The target was the AbrB/MazE/SpoVT family DNA-binding domain-containing protein from Salipaludibacillus agaradhaerens.

Target sequence: MENAHHLTLINTHLTCTFSRHQTVRLPYELRKKLPFLQRESVSVIFGDNQHEIKIVRPGPESYHNEMSVNKNGTIRIPSEIKKFMSIKEGDVLSIFLFHNHEGLVLYRC

Starting minibinder: HEEEIRALKRLRQELFKPYFRVKRQEREAEAAAGPGGTLSPEYKRTAAEELAILMARLEAVFARIQELEAQ

All structures and binding outcomes here were predicted by computation, not measured.

## Round 1: K17R and F62Q

The binder's Lys17 formed a salt bridge with target Glu61, and its Phe62 packed against target Phe46, Gln50 and Phe84. After K17R and F62Q, the binder showed a predicted gain in affinity over the starting design and became the current lead. Arg17 hydrogen-bonded to the Glu61 backbone and rested on target His64, while Gln62 stayed against Phe84 and bonded to its backbone. Either new backbone bond may have helped.

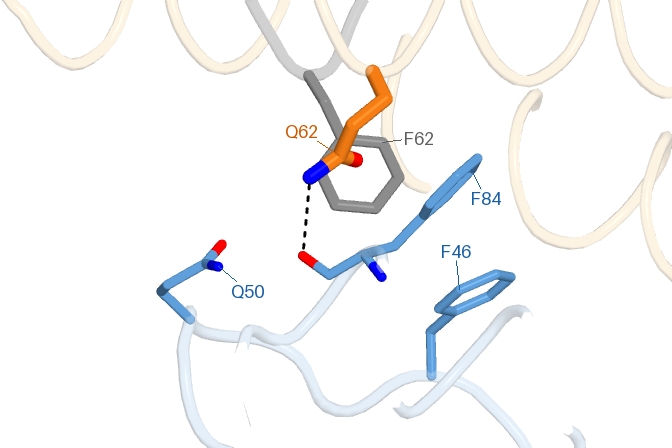
F62Q beside target Phe46, Gln50 and Phe84, with the old side chain gray, the new one orange and target residues blue. The close-ups each come from a single predicted structure, whose polar contacts are dashed; only those that persist from model to model count as bonds in the text.

## Round 2: K9Y and R21Q

In the binder's first helix, Lys9 hydrogen-bonded to the backbone of target Asp48, and Arg21 lay against target His64. Predicted affinity increased following K9Y and R21Q, and both were kept. Tyr9 covered the target's Asp48–Gln50 loop and bonded to the Gln50 backbone, while Gln21 still touched His64. Binder Arg12 and Gln62 also gained bonds to that loop, suggesting that the broad ring helped seat it.

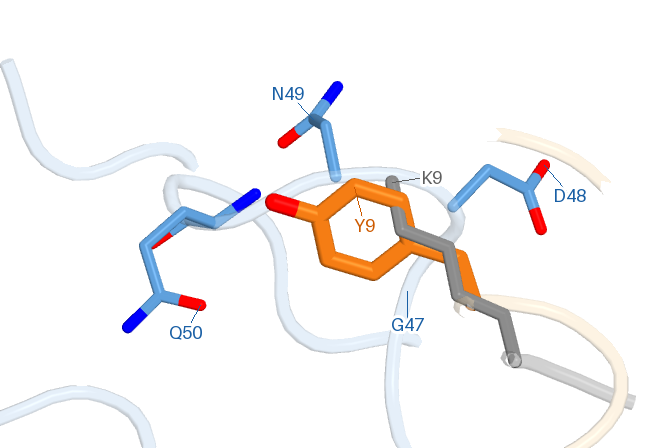
K9Y with target Gly47, Asp48, Asn49 and Gln50.

## Round 3: Q13F and Q21Y

Binder Gln13 touched target Ile45 and hydrogen-bonded to Asn65 and the Phe46 backbone; binder Gln21 rested on His64. Engineered into the current lead, Q13F and Q21Y loosened predicted binding and were dropped. Tyr21 retained the His64 contact, but Phe13 kept only Ile45. Its ring could not replace the amide's hydrogen bonds, a plausible cost.

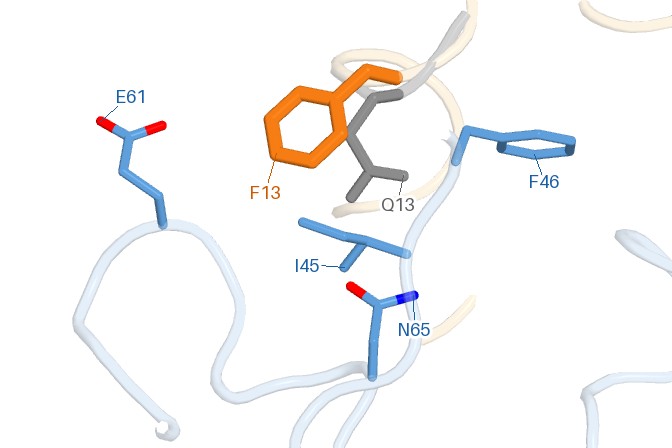
Q13F with target Ile45, Phe46, Glu61 and Asn65.

## Round 4: Q13K and Q21N

The same binder glutamines changed again, Gln13 from beside target Ile45, Phe46 and Asn65, and Gln21 from beside His64. In a word, the prediction for Q13K with Q21N was worse. Asn21 still touched His64. Lys13 traded its hydrogen bonds for a salt bridge to target Asp48 and sat near the like-charged target Lys54, apparently a poor exchange.

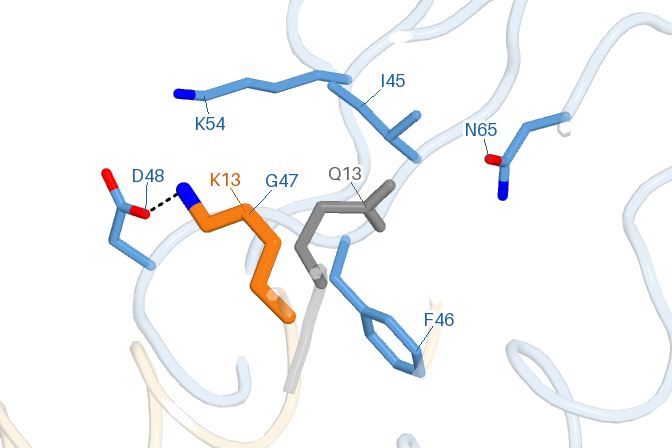
Q13K with target Phe46, Asp48, Lys54 and Asn65.

## Round 5: L58F and E59Q

In the binder's second helix, Leu58 and Glu59 both packed on target Phe84, and Glu59 paired with target Lys83. Against the current lead, the L58F and E59Q variant was predicted to bind far more weakly. It had no reliable docking arrangement, so crowding by the larger Phe58 was only a possible explanation.

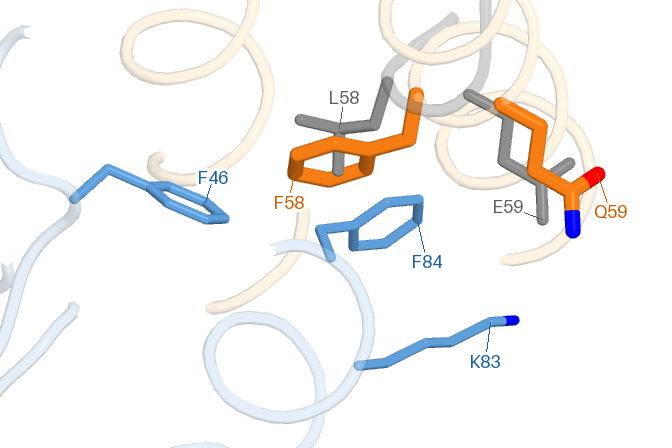
L58F and E59Q with target Phe46, Lys83 and Phe84.

## Round 6: K23L and Q62I

Binder Lys23 made a salt bridge with target Glu80, while binder Gln62 hydrogen-bonded to target Gln50 and the Phe84 backbone. With K23L and Q62I, the binder ended up binding much worse in the model, which could not place it with confidence. Neither hydrocarbon side chain could make those polar contacts, and either loss may have mattered.

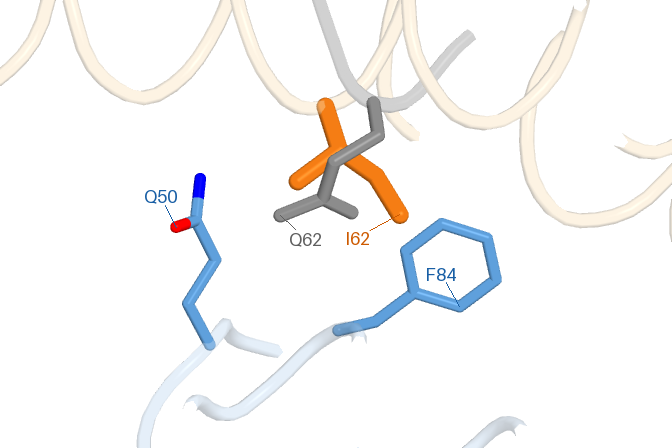
Q62I with target Gln50 and Phe84.

## Round 7: R12I and Q21R

Binder Arg12 packed on target Phe46 and bonded to Gln50 and the Asn49 backbone; binder Gln21 touched His64. After R12I and Q21R, the binder showed a computed gain in affinity and became the current lead. Its pose shifted: Ile12 stayed on Phe46, binder Tyr9 and Gln13 joined it there, and the restored Arg21 met target Tyr63. Closer packing around Phe46 may have outweighed the lost hydrogen bonds.

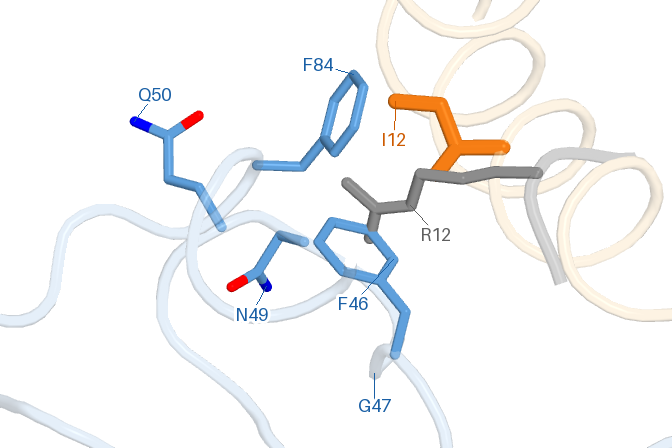
R12I with target Phe46, Asn49, Gln50 and Phe84.

## Round 8: Y9W and R21E

Binder Tyr9 covered target Phe46 and Asp48–Gln50, hydrogen-bonding to Gln50, and binder Arg21 lay on Tyr63. Following Y9W and R21E, predicted affinity decreased sharply. Trp9 covered the same residues and found new backbone bonds, but Glu21 had no lasting contact. Binder Ile12 and Gln13 both lost hold of Phe46, so the larger ring may have displaced its neighbors.

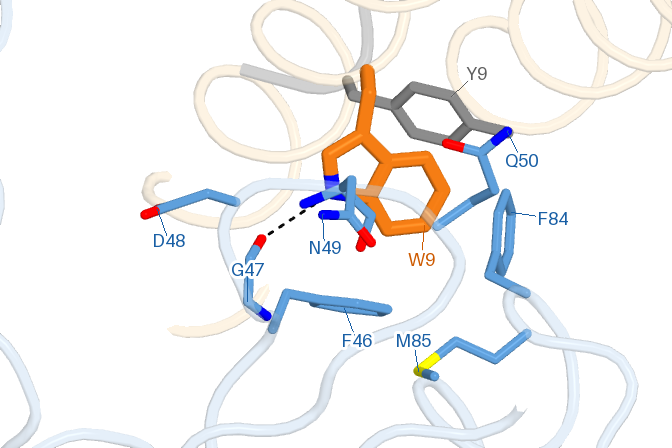
Y9W with target Phe46, Gly47, Asp48, Asn49 and Gln50.

## Round 9: Q13N and E59Y

Binder Gln13 now hydrogen-bonded to target Asp48 and the Phe46 and Gly47 backbones, while binder Glu59 touched Lys83 and Phe84. Introduced together, Q13N and E59Y greatly loosened modelled binding. Asn13 reached only Phe46, Tyr59 kept only Phe84, and binder Phe16 and Phe20 left target Ile81. Asparagine was probably too short to span the loop.

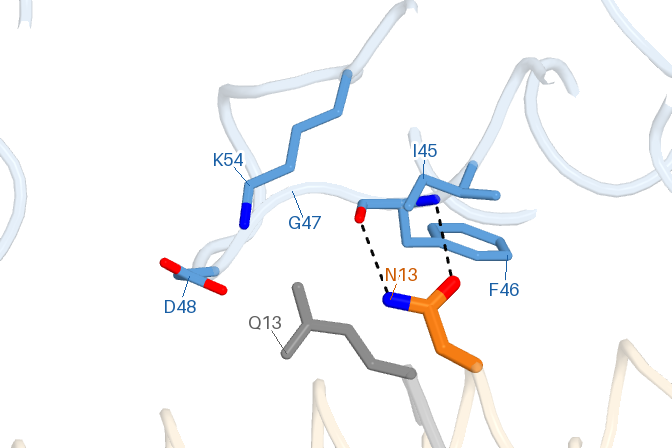
Q13N with target Phe46, Gly47 and Asp48.

## Round 10: Q13G and Y19M

Binder Gln13 held the target's Phe46–Asp48 stretch, and binder Tyr19 packed on and hydrogen-bonded to target Glu80. The computed verdict on Q13G with Y19M was much worse. No dependable complex emerged. Both substitutions removed hydrogen-bonding groups, and glycine may also have destabilized the helix.

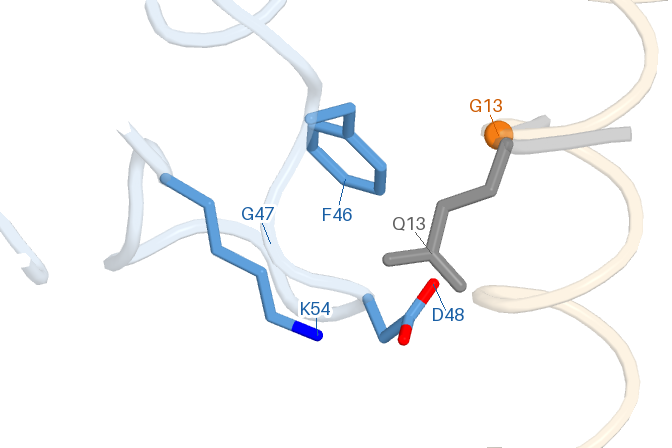
Q13G with target Phe46, Gly47, Asp48 and Lys54.

## Round 11: Y19E and E59I

Binder Tyr19 bonded to target Glu80, and binder Glu59 paired with Lys83 beside Phe84. Compared with the current lead, the Y19E and E59I variant was expected to bind far more weakly. Its placement was uncertain, but Glu19 would plausibly have repelled Glu80.

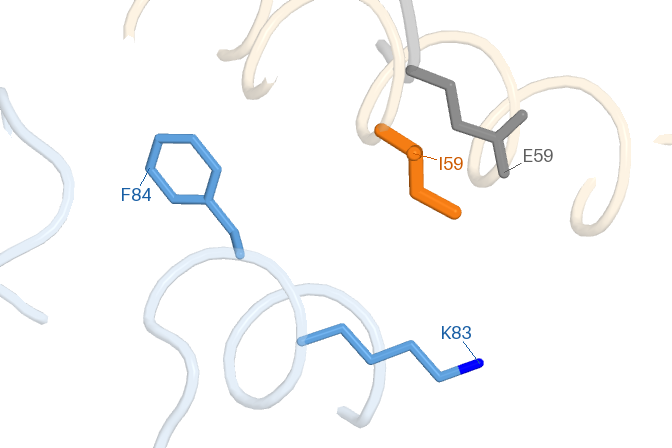
E59I with target Lys83 and Phe84.

## Round 12: Y9H and R24L

Binder Tyr9 lay across target Phe46 and Asp48–Gln50, and binder Arg24 formed a salt bridge with target Glu66. As for Y9H with R24L, predicted binding ended up far worse, without a trustworthy pose. The smaller histidine may have covered less of the loop, and leucine could not pair with Glu66.

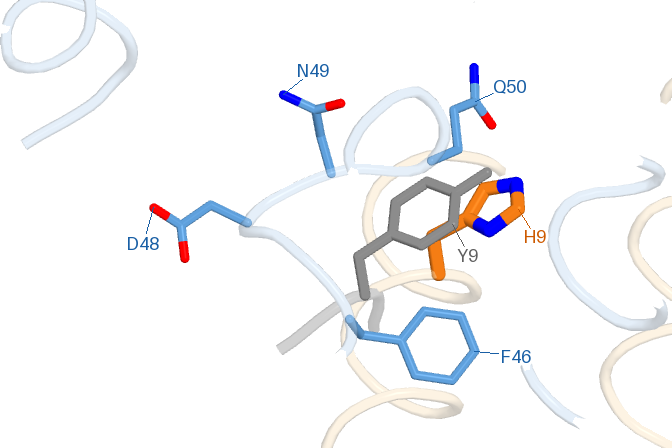
Y9H with target Phe46, Asp48, Asn49 and Gln50.

## Round 13: L58Y and Q62E

Binder Leu58 and Gln62 both rested on target Phe84. After L58Y and Q62E, the binder showed a large predicted loss in affinity and could not be docked reliably. A ring at 58 again accompanied a steep drop, consistent with limited room, although a new charge beside Phe84 could also have been responsible.

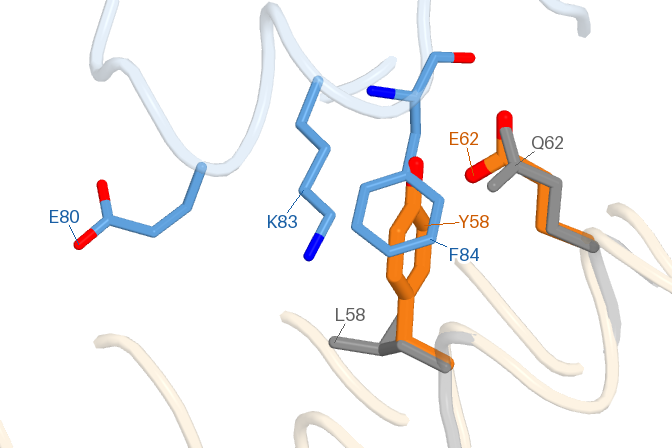
L58Y and Q62E laid onto the earlier design's pose, with target Glu80, Lys83 and Phe84.

## Round 14: P18I and E59Y

Binder Pro18 had no persistent target contact, while binder Glu59 packed on target Lys83 and Phe84 and formed a salt bridge with the former. Following P18I and E59Y, predicted affinity increased, giving a new current lead. Ile18 also stayed clear of the target, Tyr59 packed on Phe84, and binder Ile12 gained contact with that ring. Removing proline may have steadied the first helix. Since E59Y also appeared in round 9, the contrast pointed to harm from Q13N, help from P18I, or both.

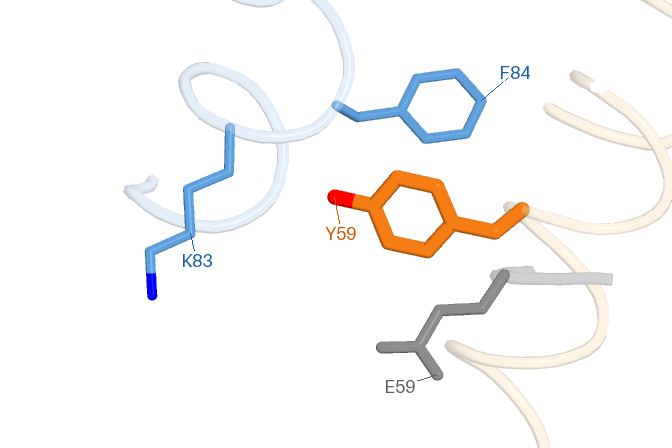
E59Y with target Lys83 and Phe84.

## Round 15: F20I and R27T

Binder Phe20 packed against target His64, Asn65, Pro78, Glu80 and Ile81, whereas binder Arg27 only grazed His64. Built into the current lead, F20I and R27T severely loosened predicted binding, leaving no credible pose. Losing the broad Phe20 ring was the likelier cause.

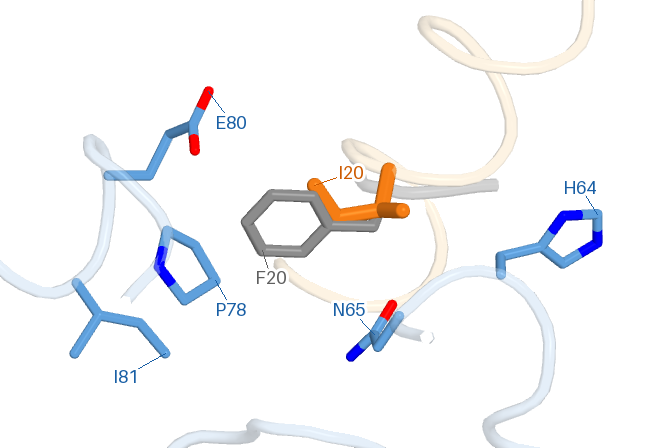
F20I with target His64, Asn65, Pro78, Glu80 and Ile81.

## Round 16: F16I and Y19H

Binder Phe16 sat among target Phe46, Glu80, Ile81 and Phe84, and binder Tyr19 bonded to Glu80. In short, F16I with Y19H was predicted to be far worse. The complex was too uncertain to read, but isoleucine may have underfilled the site, or histidine fallen short of Glu80.

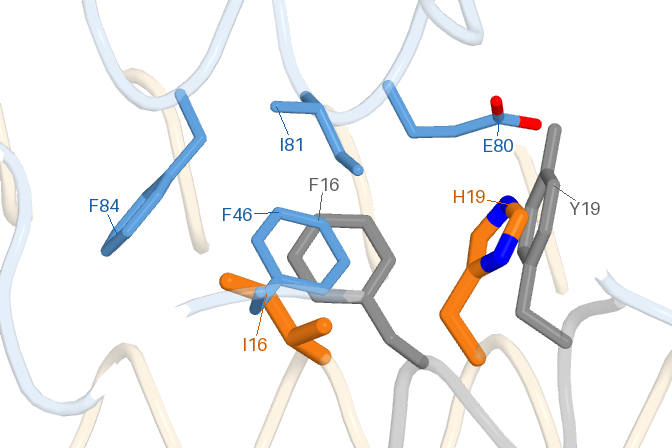
F16I and Y19H with target Phe46, Glu80, Ile81 and Phe84.

## Round 17: R21K and R27F

Binder Arg21 and Arg27 each just brushed target His64. The R21K and R27F variant and the current lead were predicted to bind about equally, so the lead stood. Lys21 packed on His64 and Phe27 made no stable contact, suggesting that this edge contributed little.

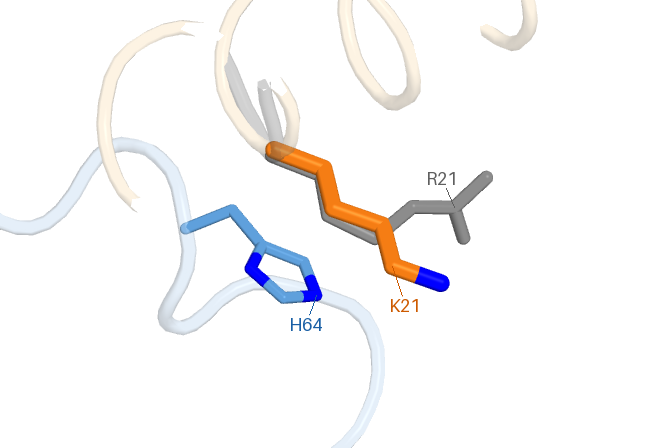
R21K with target His64.

## Round 18: F16R and R24F

Binder Phe16 lay between target Phe46, Ile81 and Phe84, while binder Arg24 packed on Tyr63, bonded to its backbone and paired with Glu66. With F16R and R24F, modelled binding ended up much worse, and no convincing pose was found. Burying a charge at 16 or losing the salt bridge at 24 could each have explained it.

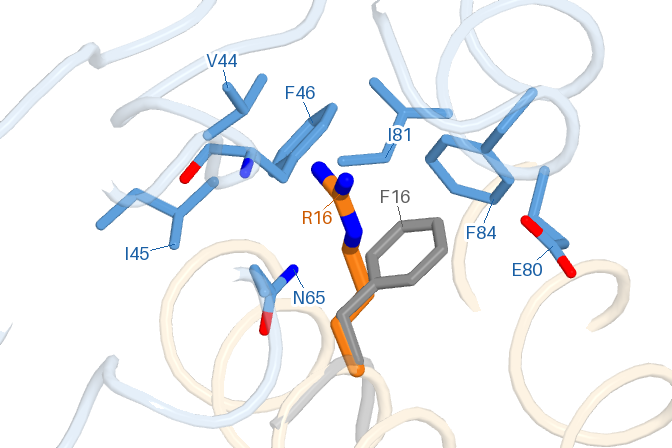
F16R laid onto the earlier design's pose, with target Phe46, Glu80, Ile81 and Phe84.

## What the predictions favored

The best design came from round 14 and carried K9Y, R12I, K17R, P18I, E59Y and F62Q. It was predicted to bind far better than the start, with a confidently modelled interface.

Final sequence: HEEEIRALYRLIQELFRIYFRVKRQEREAEAAAGPGGTLSPEYKRTAAEELAILMARLYAVQARIQELEAQ

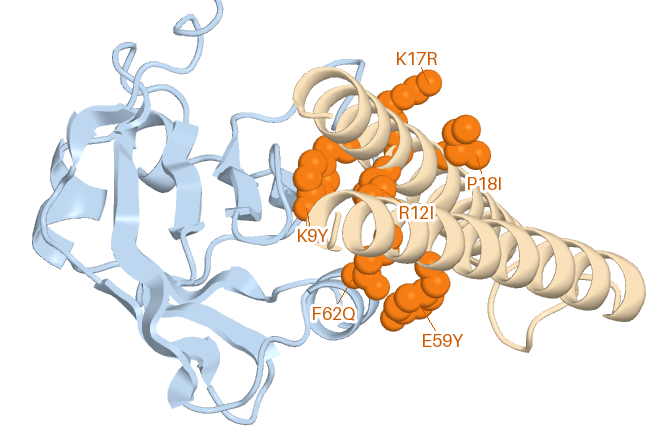
The final complex, with the target pale blue, the binder pale orange and side chains that differ from the start as orange spheres.

Because substitutions came in pairs, individual preferences remained inferences. The predictions favored hydrophobic cover for the target's Phe46, Ile81 and Phe84, supplied by binder Ile12, Phe16, Phe20, Leu58 and Tyr59. Around that core, they favored Tyr9 and Gln13 on the target's Gly47–Gln50 loop, and a neutral amide at binder position 62 bonding to Gln50 and the Phe84 backbone. The target's acids were matched by binder Tyr19 and Lys23 at Glu80, and Arg24 at Glu66, with Arg17 resting on His64.

On the binder, the predictions argued against losing the rings at 16 and 20, replacing Tyr9 or Gln13, placing a ring at 58, removing the partners of the target's acids, or putting glutamate at 19, 21 or 62. They leaned toward a first helix without proline at 18.